# Substitutions in a minibinder against a Deinococcus IPT/TIG domain-containing protein

Target sequence: MTVTPVLIKVSEAAPRGESVTIQGRYLGGPTTGQVRLGADESGKGGYVFPASAIQSWTDSQIVLTIPSDAPVGGSWLFVEVAGKQSTGLPYSVRQ

Starting binder: DSESDEEEFYVYVEFFDGDNYDDVIVVQMTFPKDMAGTAKKMVKAFMKRFKKTMKENAEAEAEEM

Modelled complex:
């Protein structure tokens, strides 16, 4: 019925307070989706960016600011839209 | 130009969108150094999931016609 979001690129590792740019397809919008740093490659658990972190969100691009409570270190970044979770990309929040 | 060096490495994976060689999707993965030990496994898992997802998306769009 609906398509699954697909991630193509995420910007370089950045510390909290800096911006992340995510490029993809079928990313939906901020009212139906969320961005997750998964606990592992399965995409379950981990950290979900709050809506307040989102600078902009279009169907092909998301820009967000890493909040001060985001976990430091490497993880998998996912976008979830309407109950569908994207392919994951590696991402690291730097110290 | 006093930019700090960050130790990261990039992997680029190319996917053809359909049977037309004119459409290529290039996926860039940026791995920080602390993920280097798992990078090969992560790339393999990504490639498998990406290909499956693209196929399923194409089927879903065709069914809506």
């Amino acid at each position: 019925m609906t398509v699954t979001p697909v991630l193509i690129k995420v910007s370089e590792a950045a510390p909290r307070g800096e911006s992340v740019t995510i490029q993809g397809r079928y990313l939906g919008g901020p009212t139906t989706g969320q961005v997750r740093l998964g606990a592992d490659e399965s995409g379950k658990g981990g950290y979900v960016f709050p809506a307040s972190a989102i600078q902009s969100w279009t169907d092909s691009q998301i820009v967000l600011t890493i909040p001060s409570d985001a976990p430091v270190g490497g993880s998998w970044l996912f976008v979830e839209v309407a109950g569908k979770q994207s392919t994951g990309l590696p991402y690291s929040v730097r110290q | 130009d006093s930019e700090s060096d960050e130790e990261e490495f990039y992997v680029y994976v190319e996917f053809f969108d359909g049977d037309n060689y004119d459409d290529v999707i290039v996926v860039q993965m940026t791995f920080p150094k602390d993920m280097a030990g798992t990078a090969k496994k992560m790339v393999k898992a990504f490639m498998k999931r990406f290909k499956k997802t693209m196929k399923e998306n194409a089927e879903a769009e065709a069914e809506e016609m």

All structures and binding effects here are model predictions, and experiments might show otherwise.

## Y10K+Q28W+N57F+E61Y

Binder Y10 hydrogen-bonded to target E12, and binder Q28 paired backbones with target I8. On the binder's helix, N57 and E61 both met target V3 and Y26. With these substitutions, the binder was predicted to bind less avidly, so the starting design remained the incumbent. No reliable pose emerged; three new aromatic rings may have crowded the interface.

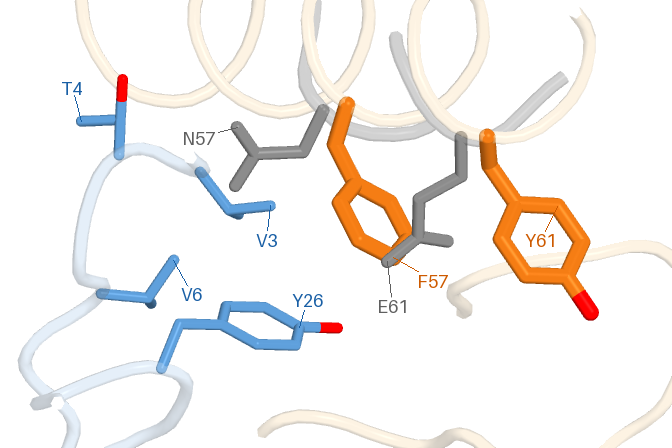
Binder N57F+E61Y beside target V3, T4 and Y26, with old side chains gray, new ones orange and target residues blue. Only one of the repeated predictions is pictured each time, with dashes for its possible hydrogen bonds; some don't hold up in repeat predictions, and the text doesn't count them.

## Y10E+I25T

On the binder's strands, Y10 met target E12 and I25 lay against target I8 and R25. For predicted binding, the pair was roughly neutral. Those contacts faded, as did the salt bridge from binder D17 to target R25, suggesting that they contributed little.

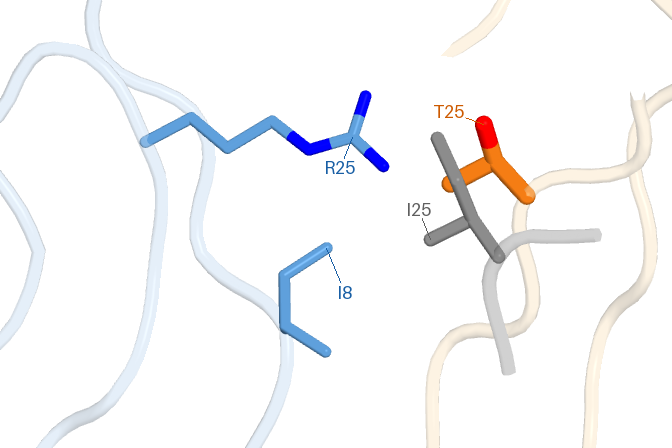
Binder I25T beside target I8 and R25.

## I25Q+M42I+R49I+F50E

Binder I25, M42 and F50 covered target I8, W76 and V6, respectively, while binder R49 hydrogen-bonded to the target backbone at E41 and S86. Computed affinity fell relative to the incumbent. The mutant could not be placed reliably, perhaps because it sacrificed both nonpolar packing and hydrogen bonds.

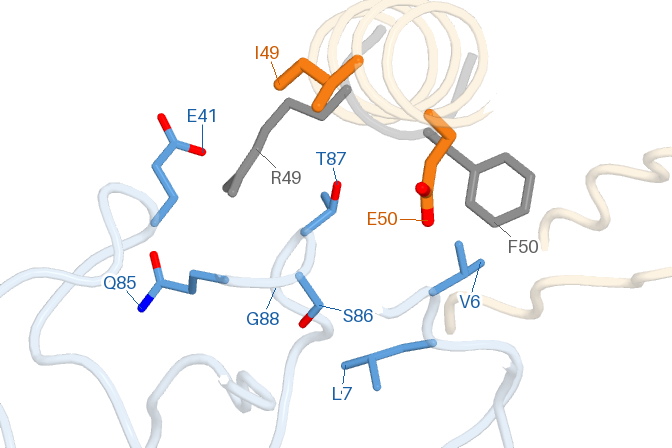
Binder R49I+F50E near target V6, E41, S86 and T87.

## F31D

F31, on the binder's second strand, rested on target P90. With F31D, the binder was expected to bind less avidly. Its pose became uncertain, plausibly because a small, charged aspartate could not replace aromatic packing against the proline ring.

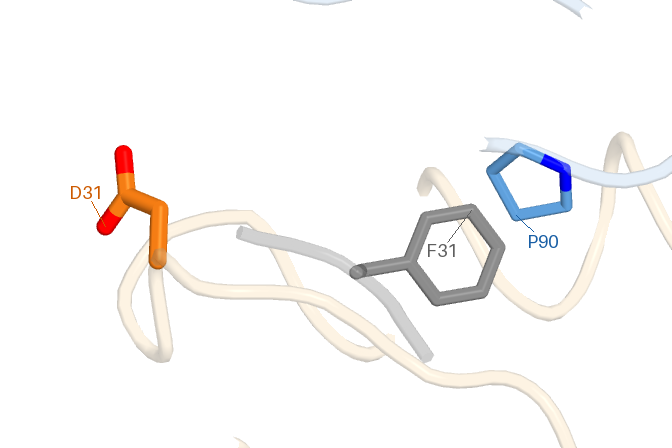
Binder F31D, overlaid on the incumbent's pose, beside target P90.

## V26W+V27L+Q28M

These consecutive binder residues all met target I8: V26 marginally, V27 through packing and Q28 through its backbone. For modelled binding, the set was detrimental. No dependable complex formed, and larger side chains may have disturbed the strand pairing.

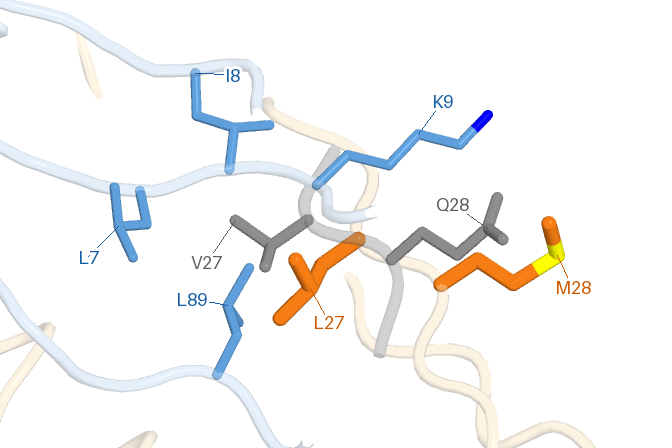
Binder V27L+Q28M near target I8, K9 and L89.

## E8K+M35L+R49H+E61K

Binder E8 sat near the like-charged target E12, and binder M35 grazed target G74. Binder R49 and E61 hydrogen-bonded to the target's backbone and Y26, respectively. Predicted affinity roughly matched that of the incumbent, which was retained. Binder K8 formed a salt bridge with target E12, possibly offsetting the hydrogen bonds lost with R49H.

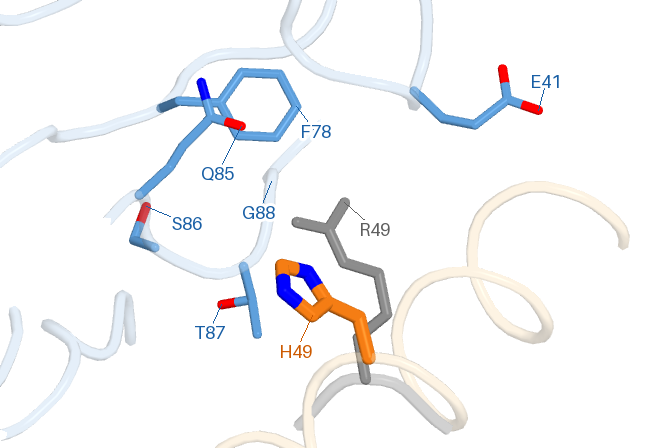
Binder R49H among target E41, S86 and T87.

## T30S+P32L

On the binder's second strand, T30 contacted target E12 and P32 only brushed target S92. With T30S+P32L, the binder was predicted to bind more avidly, and it became the incumbent. Binder L32 settled against target A13 and S92, while binder R49 gained a hydrogen bond to target Q85. Leucine's reach probably helped, although neither substitution was tested alone.

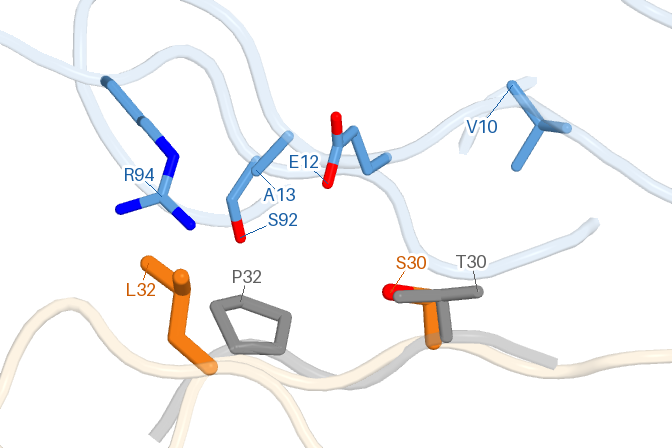
Binder T30S+P32L near target E12, A13 and S92.

## F46M

Binder F46, on the helix, now leaned on target W76 and L89. For computed binding, F46M was beneficial, and it was carried forward. Of those two partners, methionine kept only W76, so the contacts did not readily explain the gain. Its flexibility may have let the helix seat better.

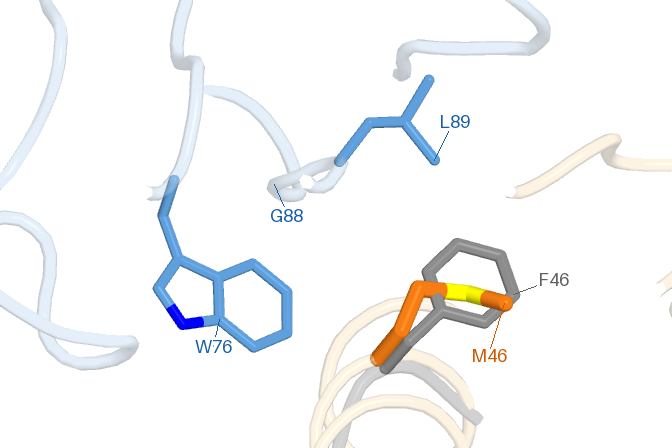
Binder F46M beside target W76 and L89.

## V27I+A45L+N57L+A60M

Binder V27 and A45 touched target I8 and W76, respectively. Binder N57 hydrogen-bonded to the backbone of target T4, and binder A60 skimmed target M1 and V3. Predicted affinity dropped far below the incumbent's. The pose was unresolved; leucine could not reproduce asparagine's hydrogen bond, and enlarging both alanines may have caused crowding.

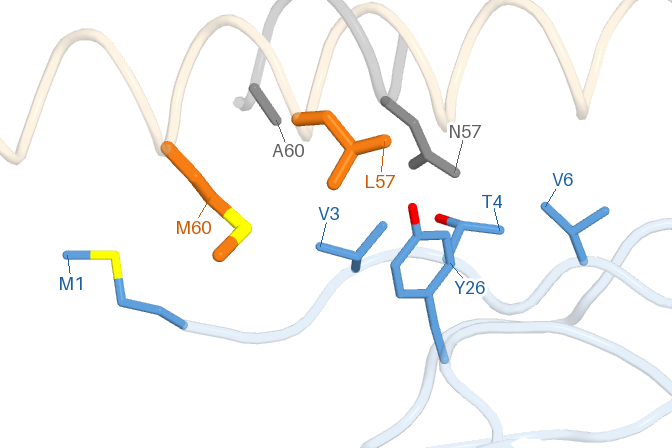
Binder N57L+A60M near target M1, V3 and T4.

## Q28E

Binder Q28 paired backbones with target I8 and lay against target K9. With Q28E, the binder was expected to bind far less avidly. No trustworthy pose was available to explain the loss, which came despite the complementary charge of the nearby lysine.

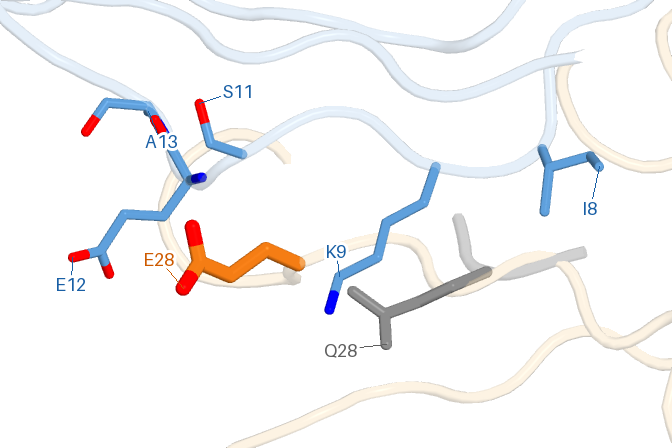
Binder Q28E, overlaid on the incumbent's pose, near target I8 and K9.

## K40A+E61I

Binder K40 had no lasting target partner, whereas binder E61 touched target V3 and hydrogen-bonded to target Y26. For predicted binding, the pair was strongly detrimental. The mutant found no convincing placement, leaving the cause unclear.

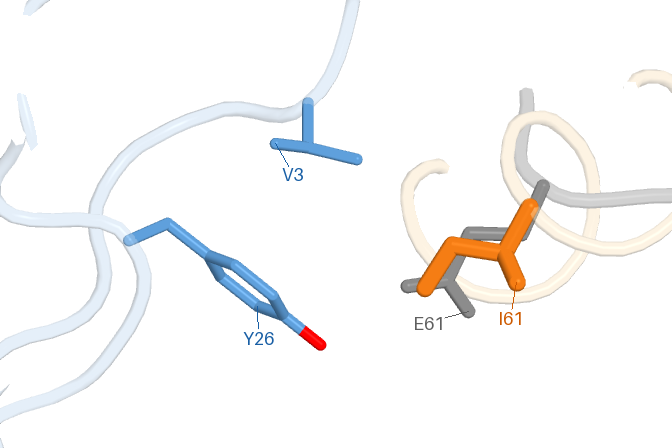
Binder E61I beside target V3 and Y26.

## E8V+Y21P+E61I

Binder E8 formed a salt bridge with target R94 but also pressed against the acidic target E12. Binder Y21 lay in a loop without stable target contact, and binder E61 still met target V3 and Y26. Computed affinity rose, making this mutant the incumbent.

Binder V8 packed against target E12, binder Y10 regained its hydrogen bond there, and binder I61 touched target V3. Relief of charge repulsion was a plausible reason. E61I had also appeared in a losing mutant, so its own contribution remained uncertain.

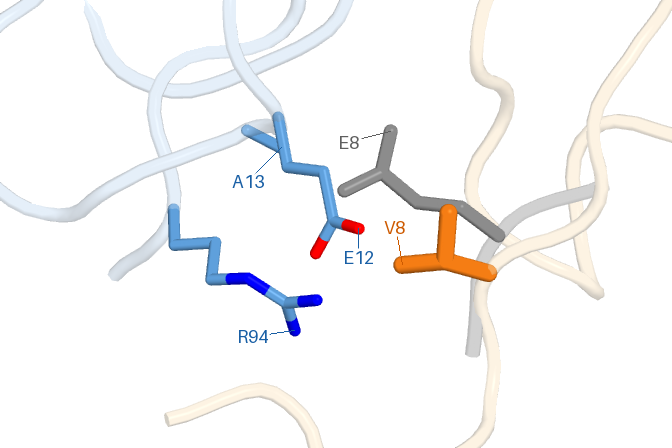
Binder E8V near target E12, A13 and R94.

## L32I

Binder L32 lay against target A13 and S92. With L32I, the binder was predicted to bind less avidly. Isoleucine touched target S92 and R94 but lost A13, suggesting that branching nearer the backbone fitted this surface less well.

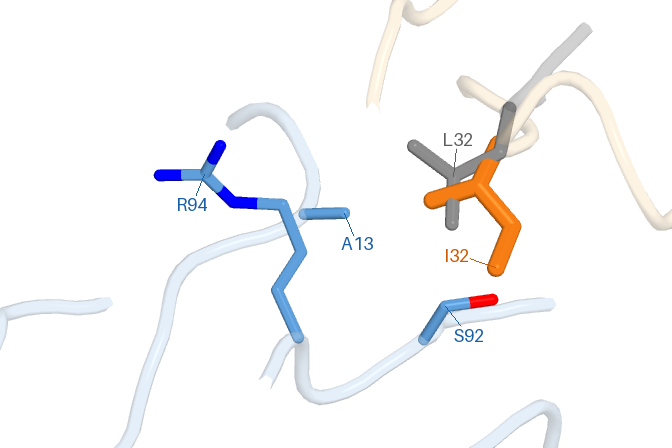
Binder L32I beside target A13, S92 and R94.

## D5S+P21Y+L32P+R49Q

In the binder's loops, D5 grazed target R94 and P21 had no regular partner. Binder L32 covered target A13 and S92, while binder R49 hydrogen-bonded to target E41, Q85 and S86. For modelled binding, the set was strongly detrimental. Proline lost target A13, and glutamine exchanged arginine's network for a bond to the backbone of target G88. Either loss could have contributed.

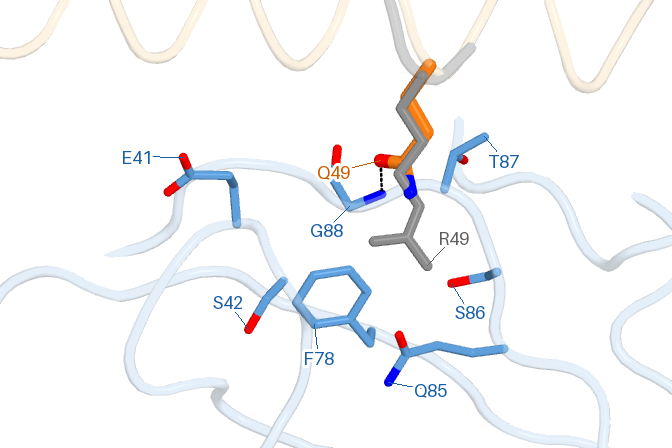
Binder R49Q among target E41, Q85, S86 and G88.

## L32E+M46F+R49H

Binder L32 met target A13 and S92, binder M46 met target W76, and binder R49 held its hydrogen-bond network. Predicted affinity decreased sharply relative to the incumbent. Glutamate formed a salt bridge with target R94, phenylalanine shifted to target T87 and L89, and histidine bonded to target T87. These contacts apparently could not replace those surrendered.

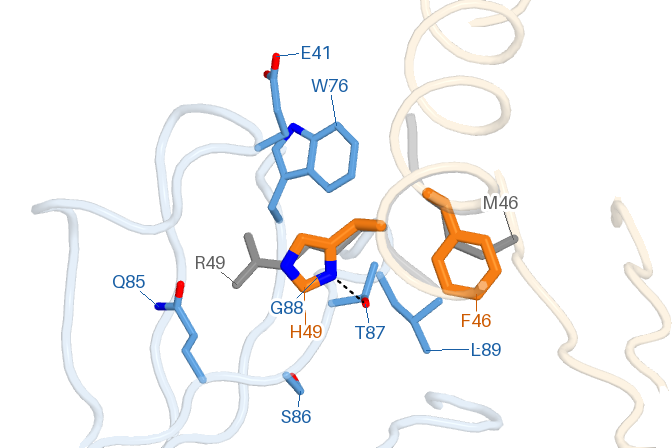
Binder M46F+R49H near target W76, T87 and L89.

## R49Y+N57I+E64T

All three binder residues made hydrogen bonds: R49 to target E41, Q85 and S86, N57 to target T4, and E64 to target T2. With these substitutions, the binder was expected to bind far less avidly. Its placement was doubtful, perhaps because the helix had lost polar anchors along its length.

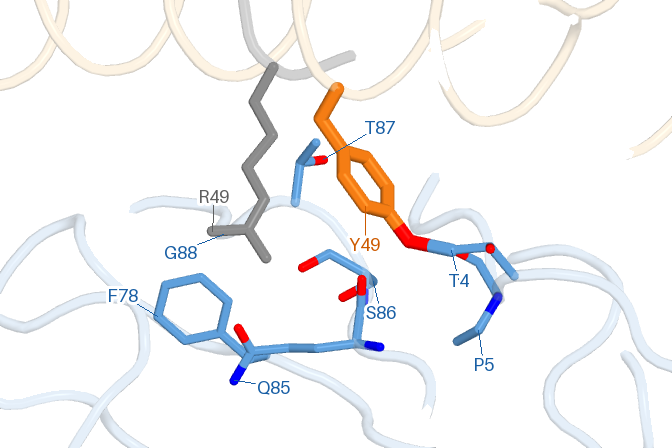
Binder R49Y among target F78, Q85, S86 and T87.

## Q28F+M54K+N57Y

Binder Q28 adjoined target I8 and K9, binder M54 covered target V6, and binder N57 bonded to target T4. For computed binding, the combination was strongly detrimental. No clear pose resulted; a charge beside valine and rings in place of amides were both possible causes.

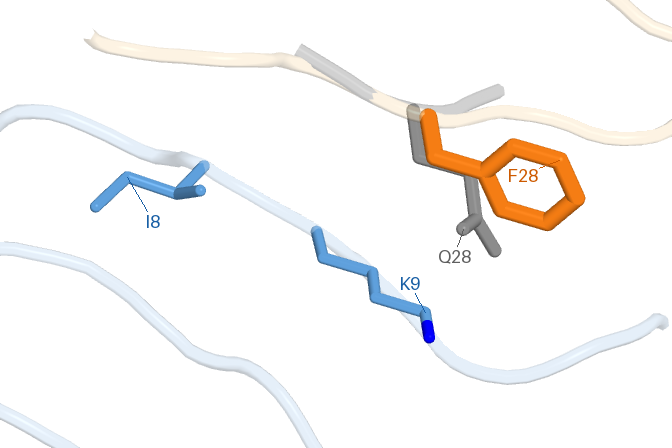
Binder Q28F beside target I8 and K9.

## F16P+Q28E+T38I+E64A

Binder F16 and T38 lacked persistent target contacts. Binder Q28 met target I8 and K9, and binder E64 hydrogen-bonded to target T2. Predicted affinity increased over the incumbent's, and all four substitutions were kept.

Binder E28 preserved the backbone pairing and added a salt bridge to target K9, while binder A64 touched target M1. Because Q28E alone had fared far worse in an earlier incumbent, any benefit from that bridge probably depended on other substitutions.

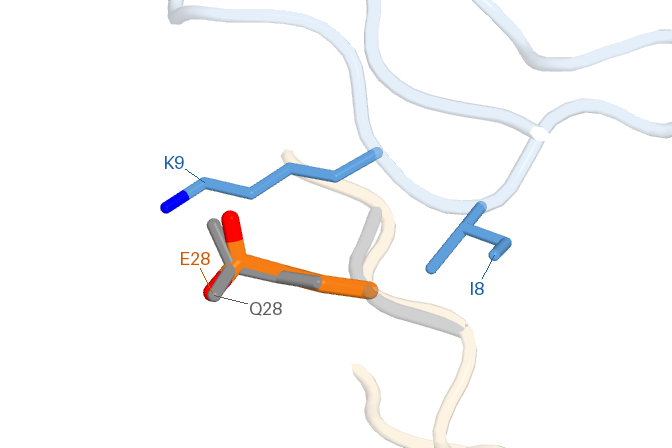
Binder Q28E beside target I8 and K9.

## The final design and the target's preferences

The best design combined E8V+F16P+Y21P+Q28E+T30S+P32L+T38I+F46M+E61I+E64A. It was predicted to bind far better than the start, with a confidently modelled interface.

Final binder: DSESDEEVFYVYVEFPDGDNPDDVIVVEMSFLKDMAGIAKKMVKAMMKRFKKTMKENAEAIAEAM

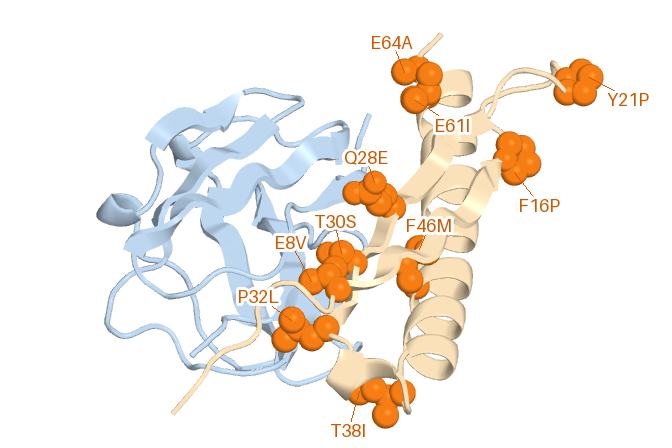
The final complex, with the target pale blue, the binder pale orange and side chains changed from the start as orange spheres.

The predictions favored a binder strand paired with target I8 through binder position 28, with phenylalanine at 31 against target P90 and leucine at 32 against target A13 and S92. On the binder's helix, they preferred methionine to phenylalanine at 46, beside target W76. Single substitutions supported these three side chains, and argued against aspartate at 31 and isoleucine at 32.

Evidence elsewhere came mostly from combined substitutions. It favored keeping binder R49 and N57 for hydrogen bonds to the target backbone, nonpolar binder F50 over target V6, and an uncharged residue at binder position 8 beside target E12. Mutants that replaced binder N57 or put large nonpolar groups at binder position 28 always lost predicted affinity. A nearby opposite charge was no assurance of improvement: glutamate at binder position 28 was favored only alongside other changes.